Client: How does a nanobody hold on to a site where an exposed strand, offering backbone hydrogen bonds, lies beside a helix that mixes greasy and charged side chains? The target is peptidase M22 glycoprotease from Thermotogaceae.

Target sequence: MKIFAIDTSTDTLVIAYSNEQNILTLNYRGVEKHASKIGPLVHEFLNMADVNKGSIDLFGCGVGPGSLTGLRIGIAFIQGMAHAFSKNVVAVTSSEVVAANFLYHQGEIVIVKKAREGYVYIACYKENTEMLKPSVMEFEKAKHFVQTLNNPIVVGDAKKLFEHIAQTAPDELEAIRGEVLLNKVFEKIKSKSILKPHELEPLYLQKSIAEMNFEKRKSKG

Starting nanobody: DVQLVESGGGLVQAGGSLRLSCAASGFTFSSYSMYWGRQAPGKGREWVSGIFADPNATAYASSVKGRFTISRDNAKNTLYLQMNNLKPEDTALYYCAKPKEKELTNGGGFSGYYWGQGTQVTVSS

Backbone model:
Amino acid sequence: MKIFAIDTSTDTLVIAYSNEQNILTLNYRGVEKHASKIGPLVHEFLNMADVNKGSIDLFGCGVGPGSLTGLRIGIAFIQGMAHAFSKNVVAVTSSEVVAANFLYHQGEIVIVKKAREGYVYIACYKENTEMLKPSVMEFEKAKHFVQTLNNPIVVGDAKKLFEHIAQTAPDELEAIRGEVLLNKVFEKIKSKSILKPHELEPLYLQKSIAEMNFEKRKSKG
Amino acid sequence: DVQLVESGGGLVQAGGSLRLSCAASGFTFSSYSMYWGRQAPGKGREWVSGIFADPNATAYASSVKGRFTISRDNAKNTLYLQMNNLKPEDTALYYCAKPKEKELTNGGGFSGYYWGQGTQVTVSS
């Protein structure tokens, strides 16, 4: 089975391909925005892999949490490719990809990312089980949640906020890794979590942020 | 005349390191993506790593990712492959490759590239 996947949720554009025998991954961390680079990089990547776009069986896409602008670019790109070749897609959360970097940790993996002031994006996993869906949470509430866990490791760009209450992971374990992204796509195929291209959308956390901003302004007034 | 000359191969113990170089001439080096491929005895040629004209874009086969680092020095027209933590499975003839055109169309395979003569890497257990 030939699978192509991307993740655009961070400053690093991640592209990956698998044909059962080989996995090829590409990372791009440049000064230019994903919009200007995704097309040329995918073209060159597929040429390197000697892959005809029509031979790809299924497309994977990171849906966040992360940069809304980056996610829209990546999702639109995958929708266009999959639609053009009448293929289906798989959505993968960026948090579950990061959690999979911790293969042998038997405790909780807590992914925390910066949100607006006073808030964090948070998700929690233990042994491939989702304990907390990716959510936006007030920092004190998120801190309390982490304090209830048995053996947490905290990872992500907001981990410093938690360093006094739980162990934090090195920055290397925060990465979206193309091979892990592909493995998550395979898992979604096995569980029959396959979507039509038009059903692919970013994770809903962005609406919660806007709603909380509005509510905070009203409560001050 | 496109010329690609690889060097830096040799015999090394497992766990060791080598740095391959590819001296390039006959084209505007900085304008092209550059690639490393390899061929093990009795096997077909496979891609190892690529570095694009924008050097912030790098690609790796999963078998070498985290152990090998591709880089380029455009002032010296030289492509490099730093190979660390070498394994017997890395034993192969290593080739430098340059695409024939800046914008390759799909389906060219290995014939869409100029290839060097290769440098032998042998990793003993």

Consultant: In the starting model, binder Thr58, Tyr60 and Ser62 pair with that strand through their backbones, while binder Tyr35, Trp47, Phe52 and Ala59 cover a patch formed by target Leu26, Leu41 and Met48. Numbering runs sequentially along each chain, not by an antibody scheme. All structures and binding effects here are computed predictions, not experimental findings.

Client: What does K100R do in CDR3?

Consultant: It is predicted to be neutral. Neither lysine nor arginine makes a lasting contact with the target, and the charge is unchanged. The starting sequence remains the working design.

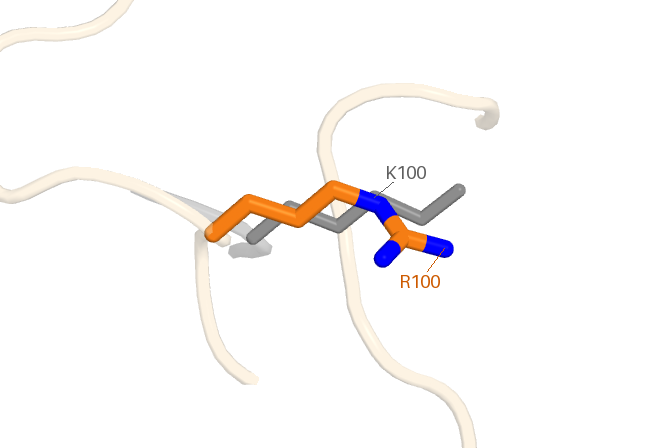
K100R, with the old side chain gray and the new one orange; target residues, blue in close-ups, are too distant to appear here. Dashes in these pictures mark polar contacts in a single prediction; only those that persist from model to model count as bonds in the text.

Client: And S33Y, in CDR1?

Consultant: Computed binding hardly moves, so serine stays. Its hydrogen bond to target Glu44 gives way to a ring lying against Glu44 and Met48. Binder Trp47 and Phe52 gain hydrophobic contacts, but CDR2 loses packing against target Tyr28 and a backbone bond to Asn27. The gains and losses may cancel.

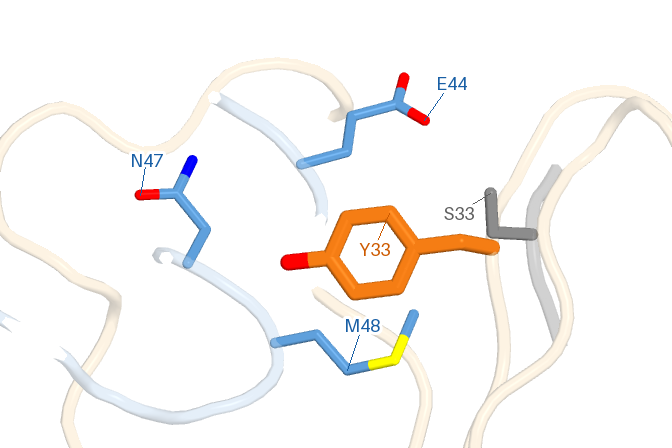
S33Y with target Glu44, Asn47 and Met48.

Client: What about F52Y, in CDR2?

Consultant: The calculation disfavors it. Phenylalanine rests against target Leu26, Leu41 and Glu44, whereas the tyrosine variant cannot be placed reliably. A plausible reason is the cost of burying a hydroxyl in largely greasy surroundings.

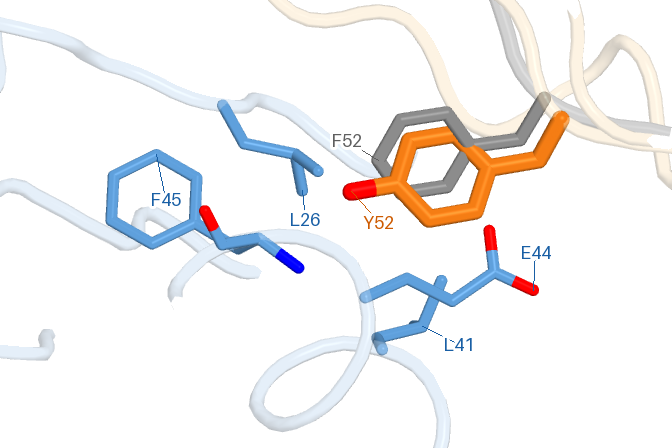
F52Y with target Leu26, Leu41, Glu44 and Phe45.

Client: How does N56V fare in the same loop?

Consultant: It is predicted to be neutral and is not kept. Asparagine lies along target Tyr28, Arg29 and Gly30, while valine only grazes Tyr28. Neighboring binder residues also lose contact with Tyr28, but binder Pro55 now meets target Lys37 and Leu41, which may compensate.

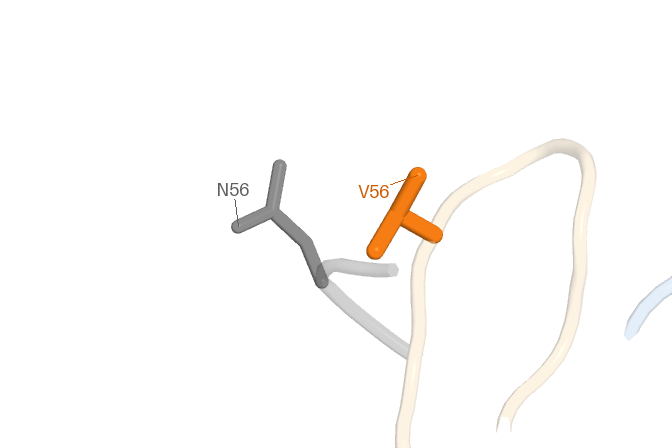
N56V, with the old binder laid onto the new pose and no target residue near enough to draw.

Client: And D54E, also in CDR2?

Consultant: This variant is less likely to bind, by the model. Aspartate hydrogen-bonds to target Tyr28 and forms a salt bridge with Lys37; with glutamate, no dependable binding arrangement emerges. The charge is the same, so the extra methylene probably spoils the geometry.

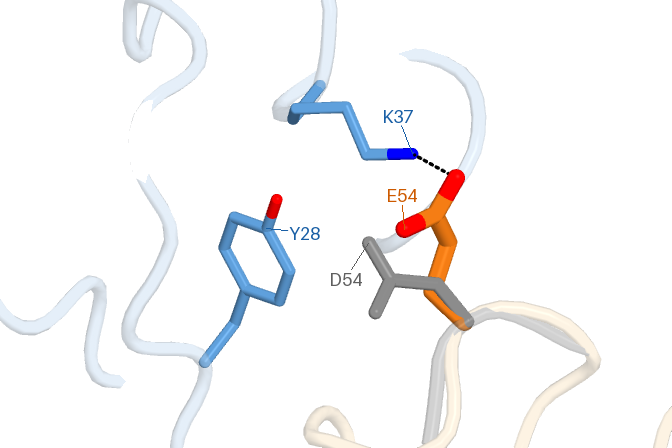
D54E with target Tyr28 and Lys37.

Client: What happens with Y35I, in CDR1?

Consultant: It is predicted to be deleterious. Tyrosine lies against target Met48, and with isoleucine the binder's placement becomes uncertain. Aromatic rings pair well with methionine sulfur, an interaction that a shorter, branched side chain may fail to replace.

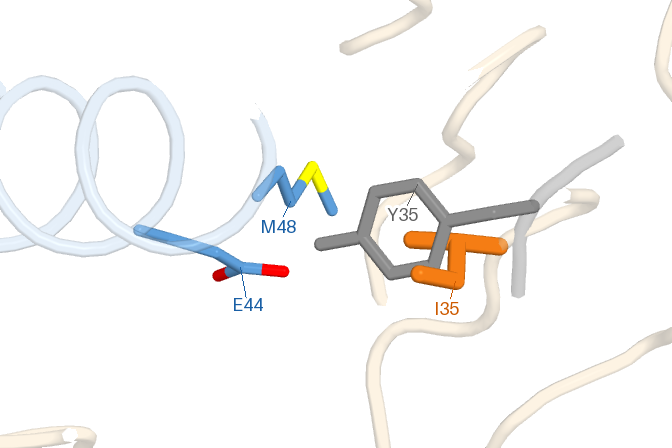
Y35I with target Glu44 and Met48.

Client: What about P99L, at the base of CDR3?

Consultant: This variant is predicted to bind more tightly and becomes the working design. Neither residue steadily touches the target, and binder Leu104 loses its backbone hydrogen bonds to target His43 and Asn47, so the contacts do not explain the gain. Removing proline's backbone constraint might let the loop settle more comfortably.

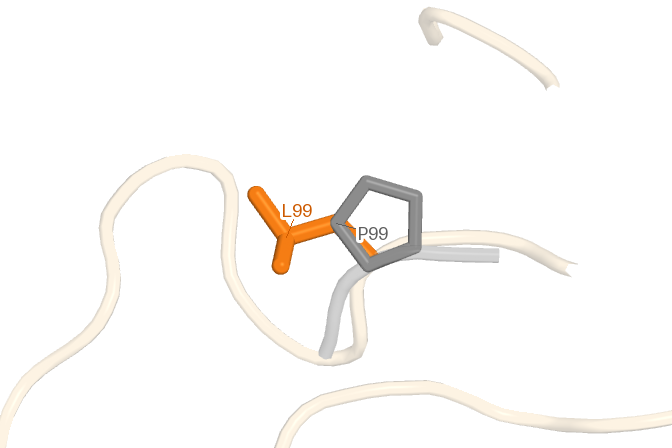
P99L, with no target residue close enough to show.

Client: And N106D, further along CDR3?

Consultant: Computed binding stays about level, so asparagine is retained. It has no stable target partner, and aspartate merely brushes target Asn52. The added charge seems too peripheral to matter.

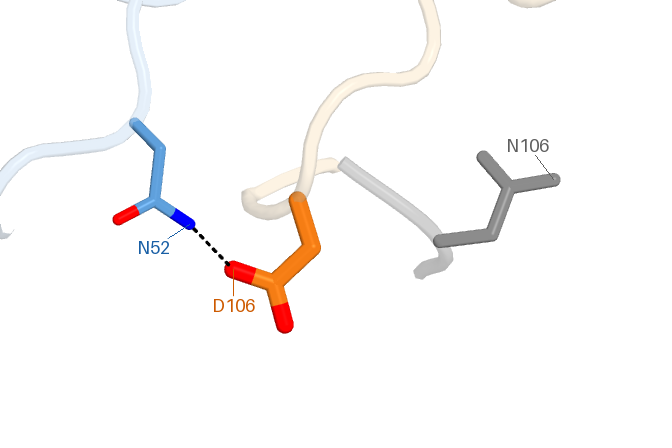
N106D near target Asn52, with the old binder laid onto the new pose.

Client: How about A59I, in CDR2?

Consultant: Computed binding goes down. Alanine fits against target Leu26 and Met48, and isoleucine keeps both while also reaching Phe45. The contacts alone do not account for the loss, but extra bulk may strain the adjacent strand pairing.

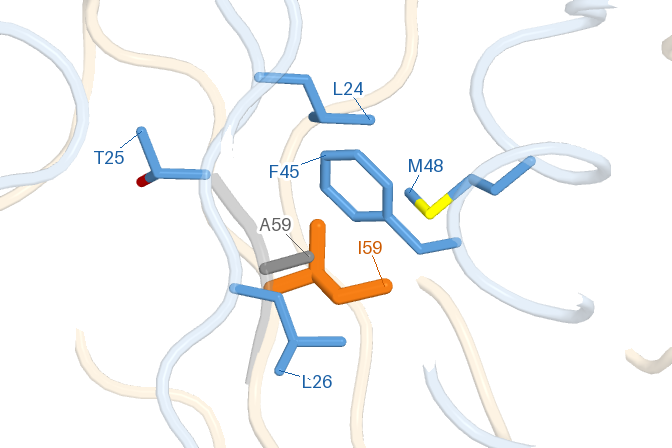
A59I with target Leu24, Thr25, Leu26, Phe45 and Met48.

Client: What does nearby A57M do?

Consultant: It is predicted to be strongly deleterious. Alanine sits against target Tyr28, right beside the backbone pairing, and the model finds no convincing fit with methionine. There is probably too little room for a long side chain.

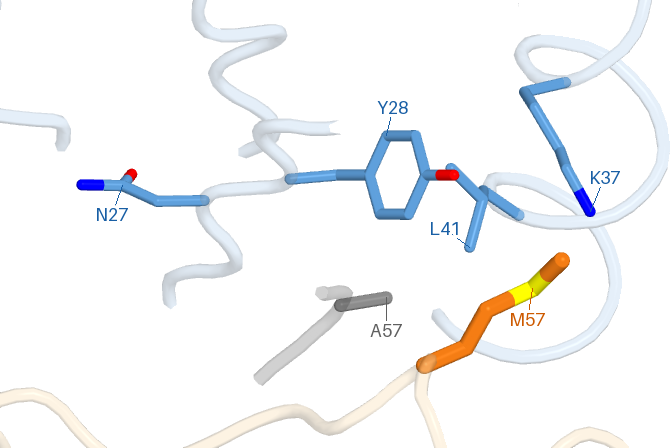
A57M with target Asn27, Tyr28, Lys37 and Leu41.

Client: And E103G, in CDR3?

Consultant: The calculation favors it, and it joins P99L in the working design. Glutamate has no lasting target contact, whereas the glycine backbone hydrogen-bonds to target Asn47, although binder Leu104 loses its packing there. Added flexibility or removal of a negative charge near an acidic surface could be responsible.

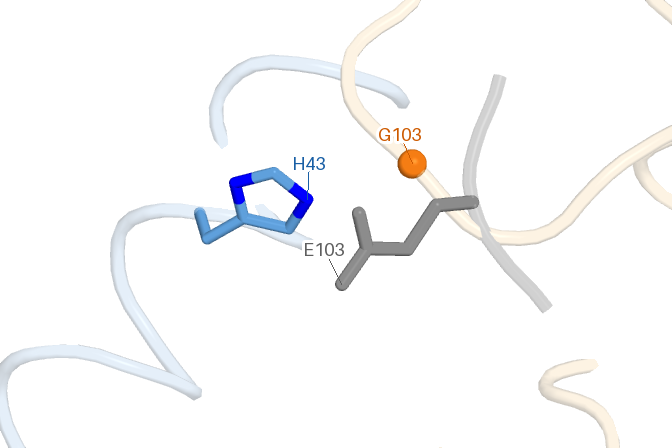
E103G with target His43.

Client: What about S31D/G103K, in CDR1 and CDR3?

Consultant: Computed binding goes up, and both mutations are carried forward. Binder position 31 makes no steady contact before or after, and lysine gives up glycine's hydrogen bond without finding a partner. However, binder Leu104 now leans on target Glu44 and Asn47, and binder Tyr113 hydrogen-bonds to Asn47. The benefit looks indirect, and neither mutation can be credited alone. Glycine is evidently not essential at 103, so shedding glutamate is the likelier common thread.

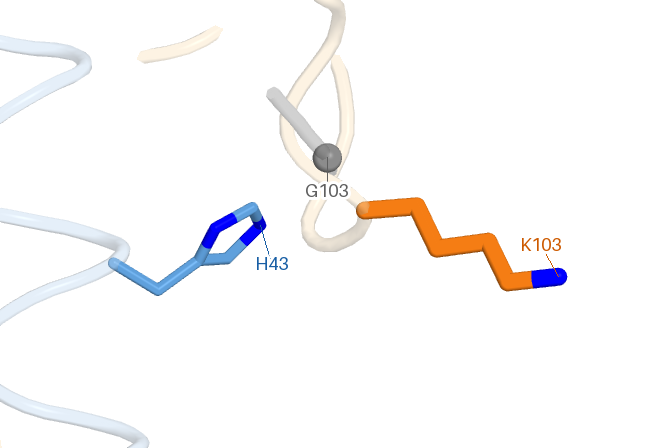
G103K with target His43.

Client: How does S33G/A53T fare, across CDR1 and CDR2?

Consultant: It is predicted to bind more weakly. Glycine forfeits serine's hydrogen bond to target Glu44, and threonine only skims that residue, where alanine had no steady contact. Binder Ala57 and Leu104 also lose packing, despite some new contacts elsewhere. Since S33Y gives up the same hydrogen bond without penalty, its loss may not be the whole cause, and the two mutations cannot be separated.

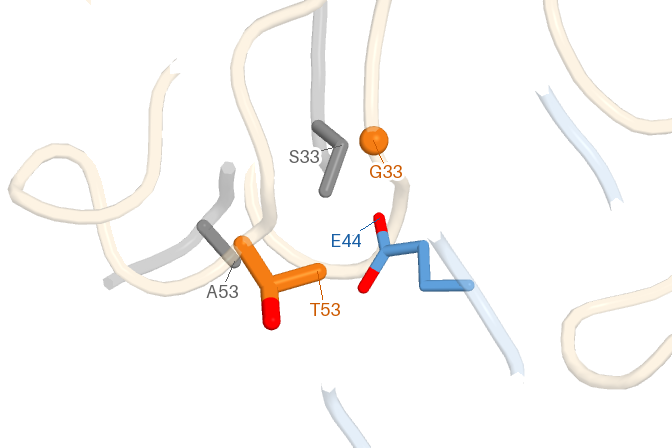
S33G/A53T with target Glu44.

Client: And T105L/Y113H, both in CDR3?

Consultant: The calculation strongly disfavors the pair. Threonine's faint contact with target Asn47 disappears with leucine, and histidine only grazes Asn47 where tyrosine made a hydrogen bond. Binder Leu104 also slips off target His43 and Asn47. This variant alone cannot say which mutation matters.

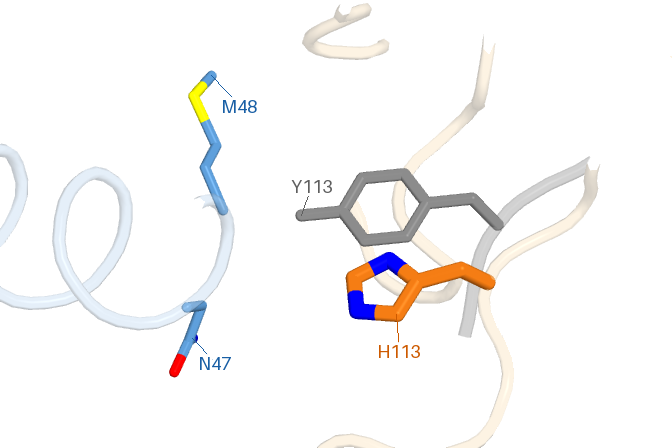
Y113H from the T105L/Y113H variant, with target Asn47 and Met48.

Client: What does Y113H do by itself?

Consultant: It is far less likely to bind than the working design, by the model, so a large loss does not require T105L. The hydrogen bond to target Asn47 vanishes and histidine finds no lasting contact, presumably because it lacks tyrosine's reach. Extra packing by binder Ser33, Trp47 and Phe52 does not make up for it.

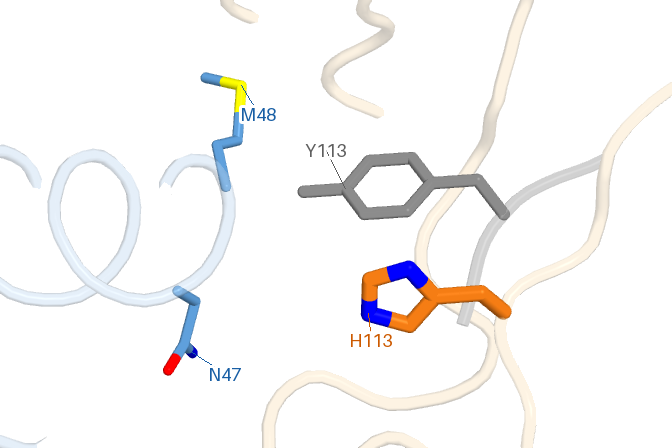
Y113H alone, with target Asn47 and Met48.

Client: Which design comes out best overall?

Consultant: The one carrying S31D/P99L/E103K relative to the start. It is predicted to bind far more tightly than the starting nanobody, though its modelled interface is only moderately confident.

Final sequence: DVQLVESGGGLVQAGGSLRLSCAASGFTFSDYSMYWGRQAPGKGREWVSGIFADPNATAYASSVKGRFTISRDNAKNTLYLQMNNLKPEDTALYYCAKLKEKKLTNGGGFSGYYWGQGTQVTVSS

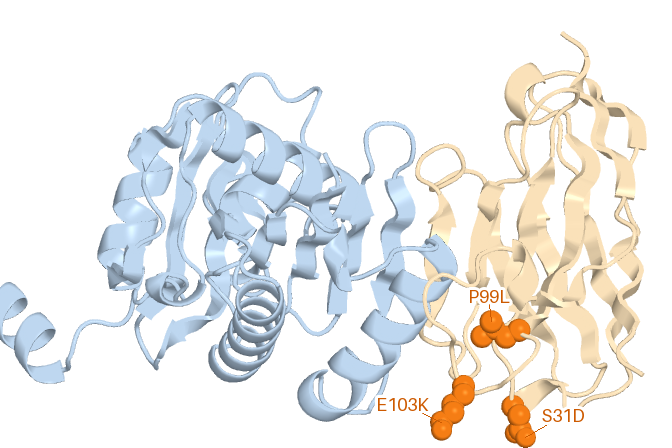
The final complex, with the target pale blue, the binder pale orange and the side chains that differ from the start as orange spheres.

Client: So what does this target want from a binder?

Consultant: The predictions favor backbone pairing of binder Asn56, Thr58, Tyr60 and Ser62 with target Arg29, Asn27, Thr25 and Ile23, with small side chains at binder 57 and 59. They favor aromatic cover for the hydrophobic patch, with binder Phe52 against target Leu26 and Leu41, and binder Tyr35 against target Met48. The preferred polar groups have a particular reach: binder Asp54 for target Tyr28 and Lys37, and binder Tyr113 for target Asn47.

Binder Trp47 and Leu104 also lie against the helix, and binder Lys65 forms a salt bridge with target Glu179, though no mutation tests them. Away from direct contact, the model prefers leucine to proline at binder 99, and glycine, or lysine together with Asp31, to glutamate at 103. It advises against bulk at binder 57 or 59, a hydroxyl at 52, a longer acid at 54, isoleucine at 35 and histidine at 113.